# Fitting a nanobody to a helical patch on an isomerase

A valine sits on a helix of 5-carboxymethyl-2-hydroxymuconate Delta-isomerase from Rhodobacterales, a hydrophobic knob flanked by an arginine and a leucine, with a proline in the loop beyond. This enzyme was the target for a 119-residue nanobody.

Target sequence: MPHIVIEYFTETPLDRQALLQTALDTAADSGVMNRDDIKVRLLPAEAILLGDGRKSFMHVTISMLTGRTDAAKLGLAQAMTGALRVLCPQVGGISTDIRDMNPECYKKSLID

Starting nanobody: QVQLQESGGGLVQAGGSLRLSCAASERLFNIIFRGWYRQAPGKEREFVATIFSTGRLLYADSVKGRFTISRDNAKNTVYLQMNSLKPEDTAVYYCAALIDEGDIDRRYWGQGTQVTVSS

Co-folded model of the target and the binder:
Amino acid sequence: MPHIVIEYFTETPLDRQALLQTALDTAADSGVMNRDDIKVRLLPAEAILLGDGRKSFMHVTISMLTGRTDAAKLGLAQAMTGALRVLCPQVGGISTDIRDMNPECYKKSLID
Amino acid sequence: QVQLQESGGGLVQAGGSLRLSCAASERLFNIIFRGWYRQAPGKEREFVATIFSTGRLLYADSVKGRFTISRDNAKNTVYLQMNSLKPEDTAVYYCAALIDEGDIDRRYWGQGTQVTVSS
């Protein structure tokens, strides 16, 4: 039940729908999760100060149930970072982190 | 250092076609993607088309169905076939490559080639 959170700050507006769709498609094509389970959202930062002097960033956190190998998780992180770099040529830094969720402590409720 | 060189730009009438080429100075290893971007005067550089190392393709909505990206790995070259050109396609076109260099991914740009579409 993956959650994908894209935290970012950019100096010029992004195509937010293209970002969301690309992140969803990239994760769905990775082979480690099902498209219908993916939840993607954007979280803009109000302000930033980056130690290397860059003026923009994008950081993706992908939370998914445990059980994948480190190699599969790294492959997903590489694919996500690369796909977002395609759409975001002017963003200073782009990074992706994969976090395991404990299936014994995860619940969801859906409506029709 | 990897150097990318575009060619094939020029002046063309609306409805016409051009084929852009982007040659790399050396064989590229660990490619994440190769692609095309463009920049019109007064605008930011924008995405046009990408081919990932896996062969997966991605296009900007504005060019879908008109532009085709392809590659020839033996020649270290990617191509952009541009059909049904419109005046709004007028821009400097840049090729790009993203390379996995271990701890970071490194991006390389070409110098750009001008495409001008007259009405």

All structures and binding changes here were computed, and none was checked by measurement. Each round mutated the working design, meaning the best sequence up to that point. Residues are numbered sequentially along each chain, not by an antibody scheme.

## The binding loops and the helical face

In round 1, Asp103Ile in the binder's CDR3 loop produced tighter predicted binding than the starting sequence, and it was kept. The starting nanobody could not be placed reliably on the target, and Ile103 made no consistent contact, so the contacts did not explain the gain.

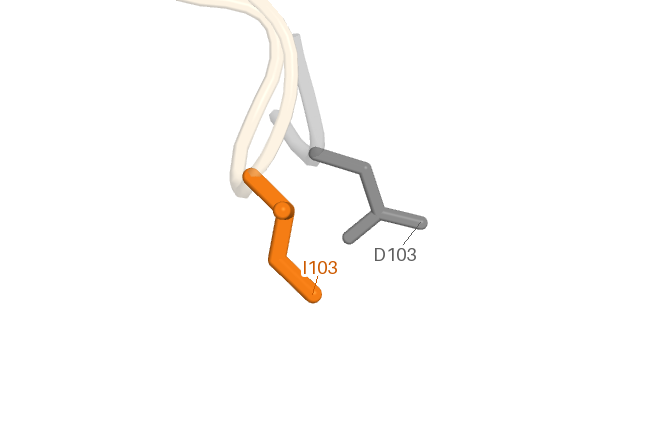
The binder's Asp103Ile, with no target residue near enough to draw; close-ups show old side chains in gray, new ones in orange and target residues in blue. These views use one predicted model apiece and draw its polar contacts as dashes; the text counts only contacts that most of the models share.

Round 2 changed the binder by Leu58Met and Arg107Leu, and predicted binding improved. Arg107 had hydrogen-bonded to the backbone of the target's Pro89, but it also held a positive charge near the target's Arg85. Leu107 rested against Pro89 without that likely repulsion.

In CDR2, Leu58 had only grazed the target's Val86, whereas Met58 lay against both Val86 and Leu87. The binder's Arg56 also gained a hydrogen bond to the target's Thr26. Both mutations were carried forward, though their contributions could not be separated.

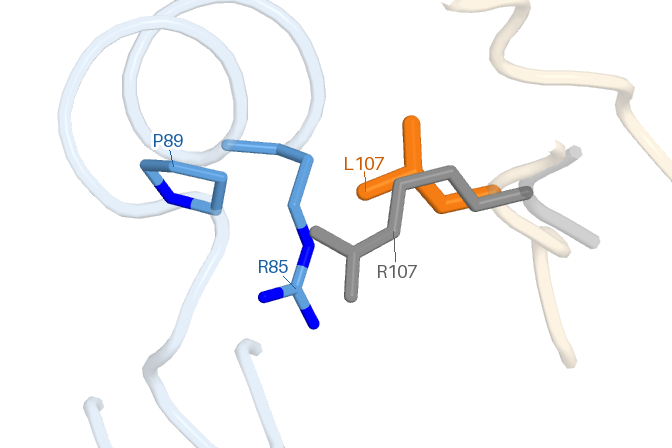
The binder's Arg107Leu beside the target's Arg85 and Pro89.

Modelled with the target, round 3's Ile32Asn variant appeared to bind more strongly and became the working design. In CDR1, Ile32 had leaned on the target's Gln78, while Asn32 hydrogen-bonded to that residue's backbone, suggesting that an amide suited this spot better than a hydrocarbon. Elsewhere, the binder's Arg56 formed a salt bridge with the target's Asp29, and Met58 lost its packing against the target's Val86.

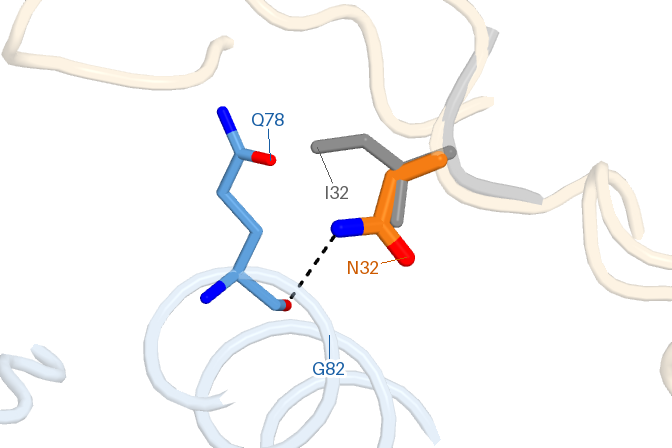
The binder's Ile32Asn beside the target's Gln78 and Gly82.

In round 4, Ile31Val and Arg34Met gave predicted binding equivalent to the working design's. Neither CDR1 position engaged the target steadily before or after, and the pair was set aside.

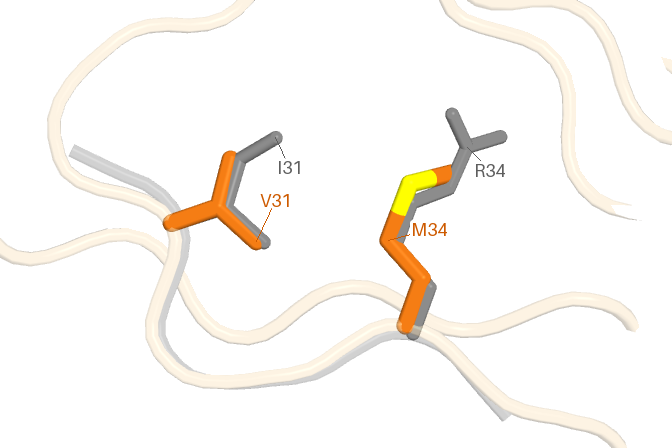
The binder's Ile31Val and Arg34Met, with no target residue in drawing range.

## In and around the Val86 contact

Round 5 introduced Thr50Leu, and predicted binding fell sharply, so threonine stayed. Both side chains touched the target's Val86, but with leucine the binder's Asn32 lost its hydrogen bond and its Phe33 came away from the target's Gly82 and Arg85. New contacts appeared elsewhere, including one between the binder's Glu44 and the target's Thr12. The bulkier side chain may have pushed the nanobody into a different orientation.

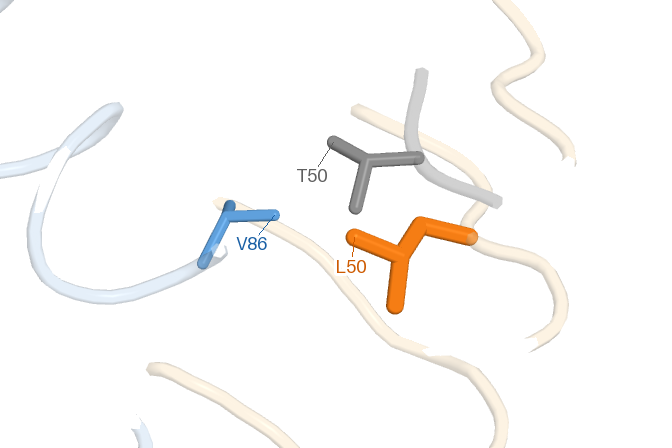
The binder's Thr50Leu beside the target's Val86.

The round 6 variant, Arg34Met alone, seemed no different as a binder when modelled. Neither arginine nor methionine held a contact with the target, and the mutation was not kept.

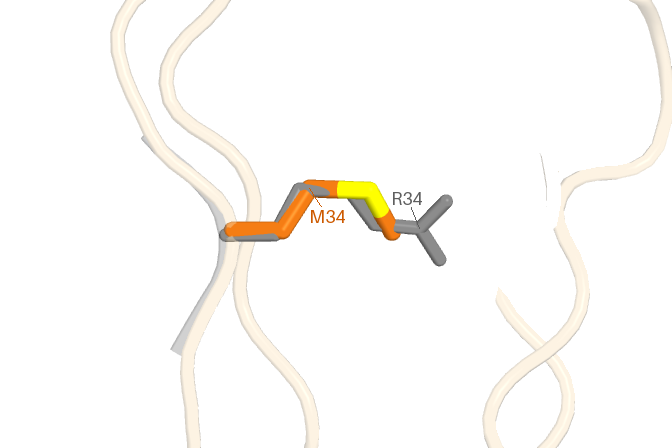
The binder's Arg34Met, with no target residue close enough to show.

In round 7, Phe33Asn produced far looser predicted binding than the working design and was rejected. The ring had covered the target's Gly82, Arg85 and Val86, while asparagine only brushed Gly82 and Val86. Glycine has no side chain, so it probably leaves a hollow in the helix that a broad ring can fill. The binder's framework suffered too: Tyr37 lost its hydrogen bond to the target's Val86 backbone, and Trp109 left the target's Pro89.

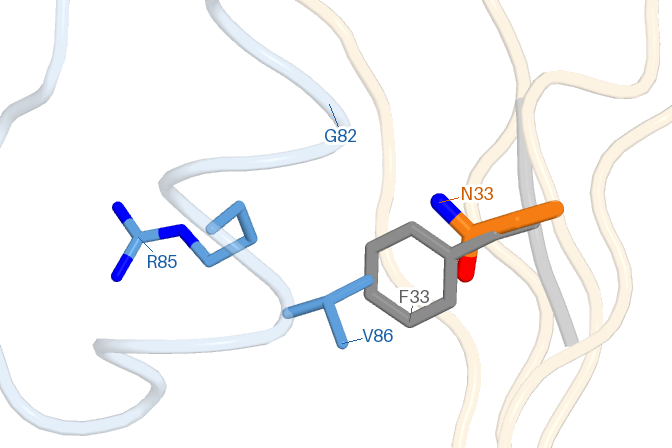
The binder's Phe33Asn beside the target's Gly82, Arg85 and Val86.

Round 8 combined Phe33Gly with Leu107Val, and a large predicted loss followed. Gly33 made no lasting contact, Val107 sat against the target's Arg85 instead of Pro89, and the binder's Asn32 lost its hydrogen bond. Removing the ring was a plausible cause given round 7, but the valine could also have contributed. Neither mutation was retained.

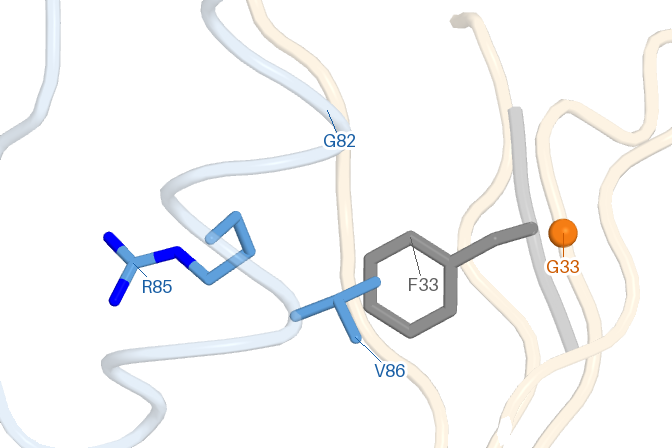
The binder's Phe33Gly with the target's Gly82, Arg85 and Val86.

## Loop positions around the rim

In the modelled complex, round 9's Ile104Val variant appeared to bind about as well as the working design. Neither side chain had a stable partner on the target, and isoleucine stayed.

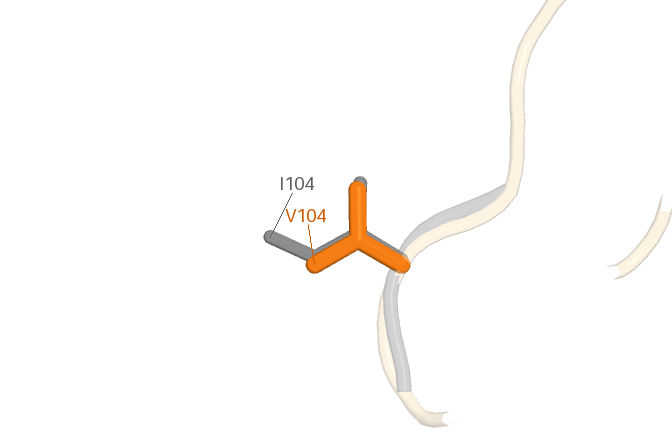
The binder's Ile104Val, with no target residue near enough to draw.

In round 10, Ser53Asn and Asp105Gly together produced tighter predicted binding, and both joined the working design. Neither position touched the target consistently before or after, and the binder's Asp100 even lost a hydrogen bond to the target's Gln78. The contacts left this gain unexplained, although a change in loop shape or charge was possible.

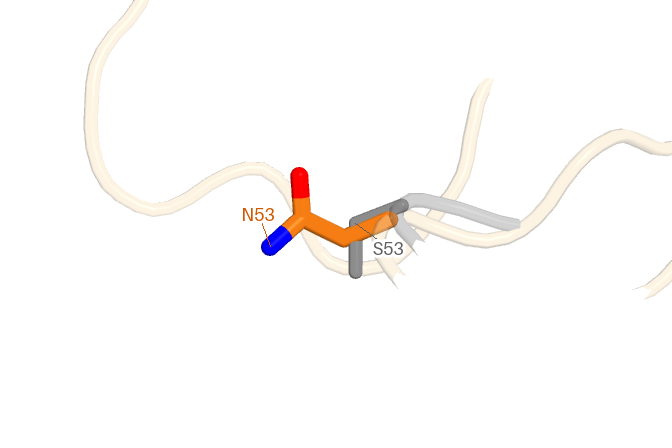
The binder's Ser53Asn, with no target residue in drawing range.

Round 11 changed the binder by Phe29Ala and Ile99Leu, with no net effect on predicted binding. Both positions remained without steady contacts. The binder's Arg56 picked up a hydrogen bond to the target's Thr26 and its Asp100 settled against the target's Gln78, while its Leu107 slipped off the target's Pro89. The pair was dropped.

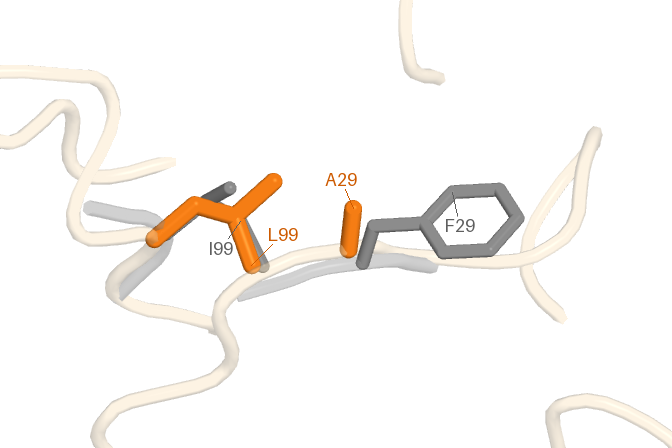
The binder's Phe29Ala and Ile99Leu, with no target residue close enough to show.

Round 12's Asn32Ile variant looked like a weaker binder in the model, so asparagine stayed. This reversal traded the hydrogen bond to the target's Gln78 backbone for simple packing, and the salt bridge from the binder's Arg56 to the target's Asp29 disappeared. New hydrophobic contacts with the target's Val86 and Leu87 apparently did not compensate, in agreement with round 3.

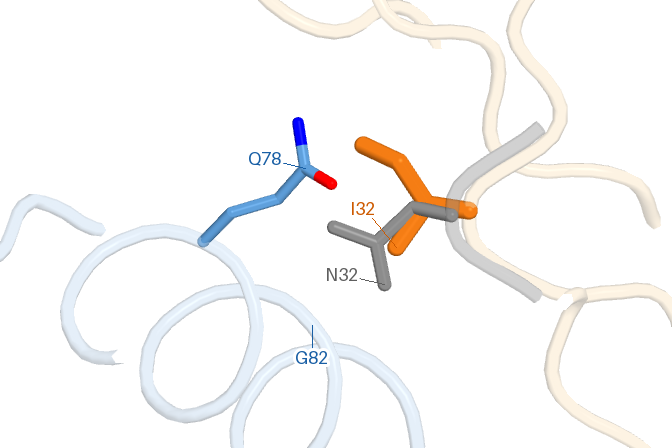
The binder's Asn32Ile beside the target's Gln78 and Gly82.

## Along the target from Gly82 to Pro89

In round 13, Phe52Asn left predicted binding about level with the working design and was not adopted. The CDR2 ring had rested on the target's Ala83 and Val86, and asparagine held neither. However, the binder's Met58 took up contacts with those same residues, and its Phe47 reached the target's Leu87. Neighboring side chains may therefore have covered for the missing ring.

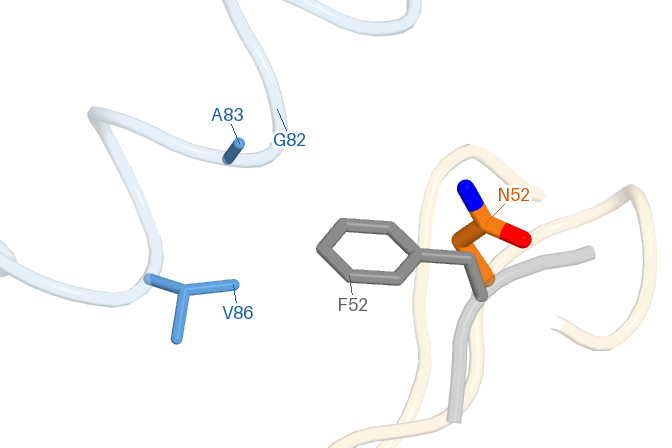
The binder's Phe52Asn beside the target's Gly82, Ala83 and Val86.

Round 14 paired Phe33Thr with Thr50Leu, and predicted binding was severely impaired. Phe33 and Thr50 had both met the target's Val86, but the variant could not be positioned with confidence and was discarded. Thr50Leu had already been damaging alone, so the share due to Phe33Thr was unclear.

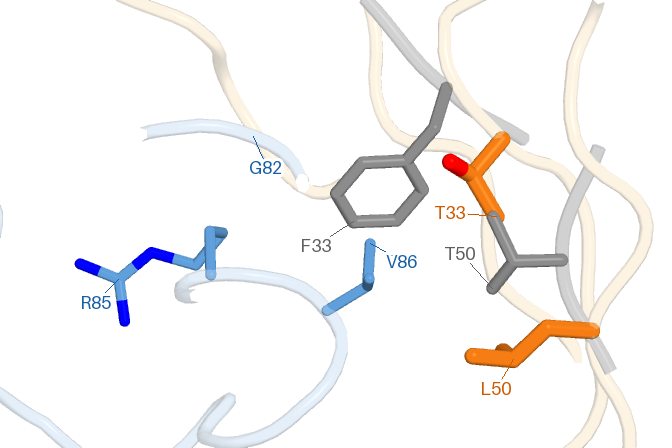
The binder's Phe33Thr and Thr50Leu with the target's Gly82, Arg85 and Val86.

Modelled in complex, round 15's Leu98Asp variant appeared to bind much more weakly and was rejected. Leu98 in CDR3 had lain against the target's Arg85. Aspartate scarcely reached it despite the opposite charge, and the binder's Asn32 lost its hydrogen bond. Arginine has a hydrocarbon stalk as well as a charged tip, and this position seemed better placed for packing than for pairing charges.

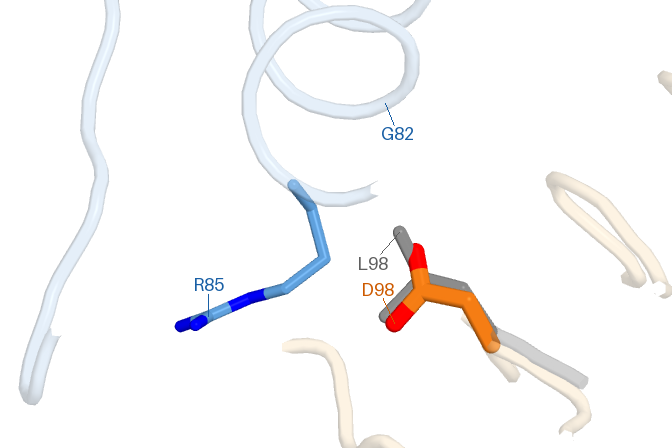
The binder's Leu98Asp beside the target's Gly82 and Arg85.

In round 16, Leu107Asp produced far looser predicted binding than the working design, so leucine stayed. Leucine had nestled against the target's Pro89, whereas aspartate yielded no trustworthy arrangement of the complex. Together with round 2, this suggested that the position favored a nonpolar side chain over either charge, even with the target's Arg85 nearby.

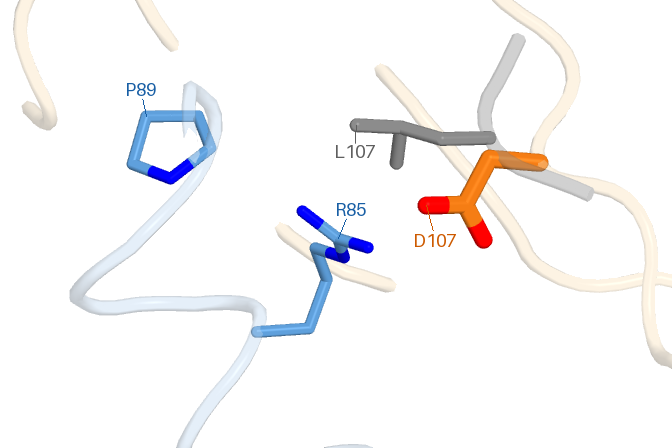
The binder's Leu107Asp with the target's Arg85 and Pro89.

Round 17 introduced Phe33Asp, and predicted binding dropped steeply. With the ring no longer available to span the target's Gly82, Arg85 and Val86, no reliable complex emerged, and the mutation was discarded. Burying a charge may have been costly, but neutral replacements had also fared badly, pointing to lost packing as the common problem.

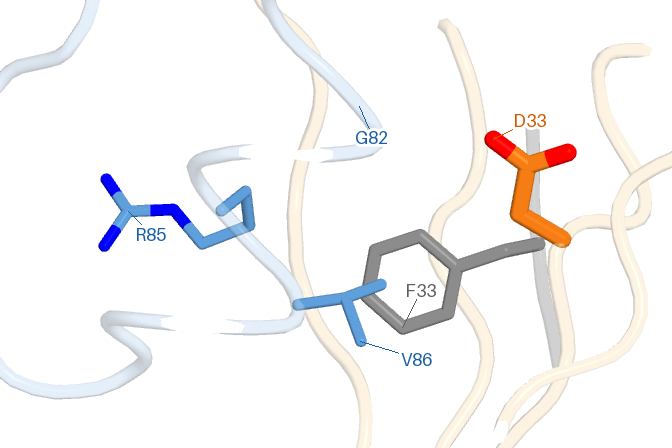
The binder's Phe33Asp with the target's Gly82, Arg85 and Val86.

## The assembled interface

The best design overall was the one from round 10, carrying Ile32Asn, Ser53Asn, Leu58Met, Asp103Ile, Asp105Gly and Arg107Leu. It was predicted to bind far better than the starting nanobody, and its interface was modelled with confidence.

Final sequence: QVQLQESGGGLVQAGGSLRLSCAASERLFNINFRGWYRQAPGKEREFVATIFNTGRLMYADSVKGRFTISRDNAKNTVYLQMNSLKPEDTAVYYCAALIDEGIIGRLYWGQGTQVTVSS

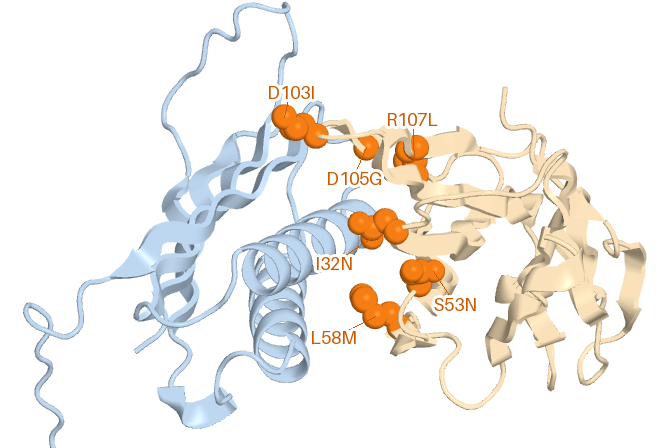
The final complex, with the target in pale blue, the binder in pale orange and side chains that differ from the start as orange spheres.

For this target, the predictions favored a mostly nonpolar cover over the stretch from Gly82 to Pro89. On the binder, that meant a broad ring at position 33 over the target's Gly82, Arg85 and Val86, and leucines at 98 and 107 against Arg85 and Pro89, respectively. The binder's compact Thr50 joined Tyr37, Phe47 and the more replaceable Phe52 around the target's Val86. Its Trp109 added to the cover on Pro89, and its Met58 reached the target's Thr22 and Leu87.

At the edges, the models favored specific polar contacts: the binder's Asn32 with the target's Gln78 backbone, and its Arg56 with the target's Asp29. They argued against small or polar replacements for Phe33, the bulk of leucine at 50 and a return to isoleucine at 32. They also strongly disfavored aspartate at 98 or 107, however inviting the target's nearby Arg85 looked as a charge partner.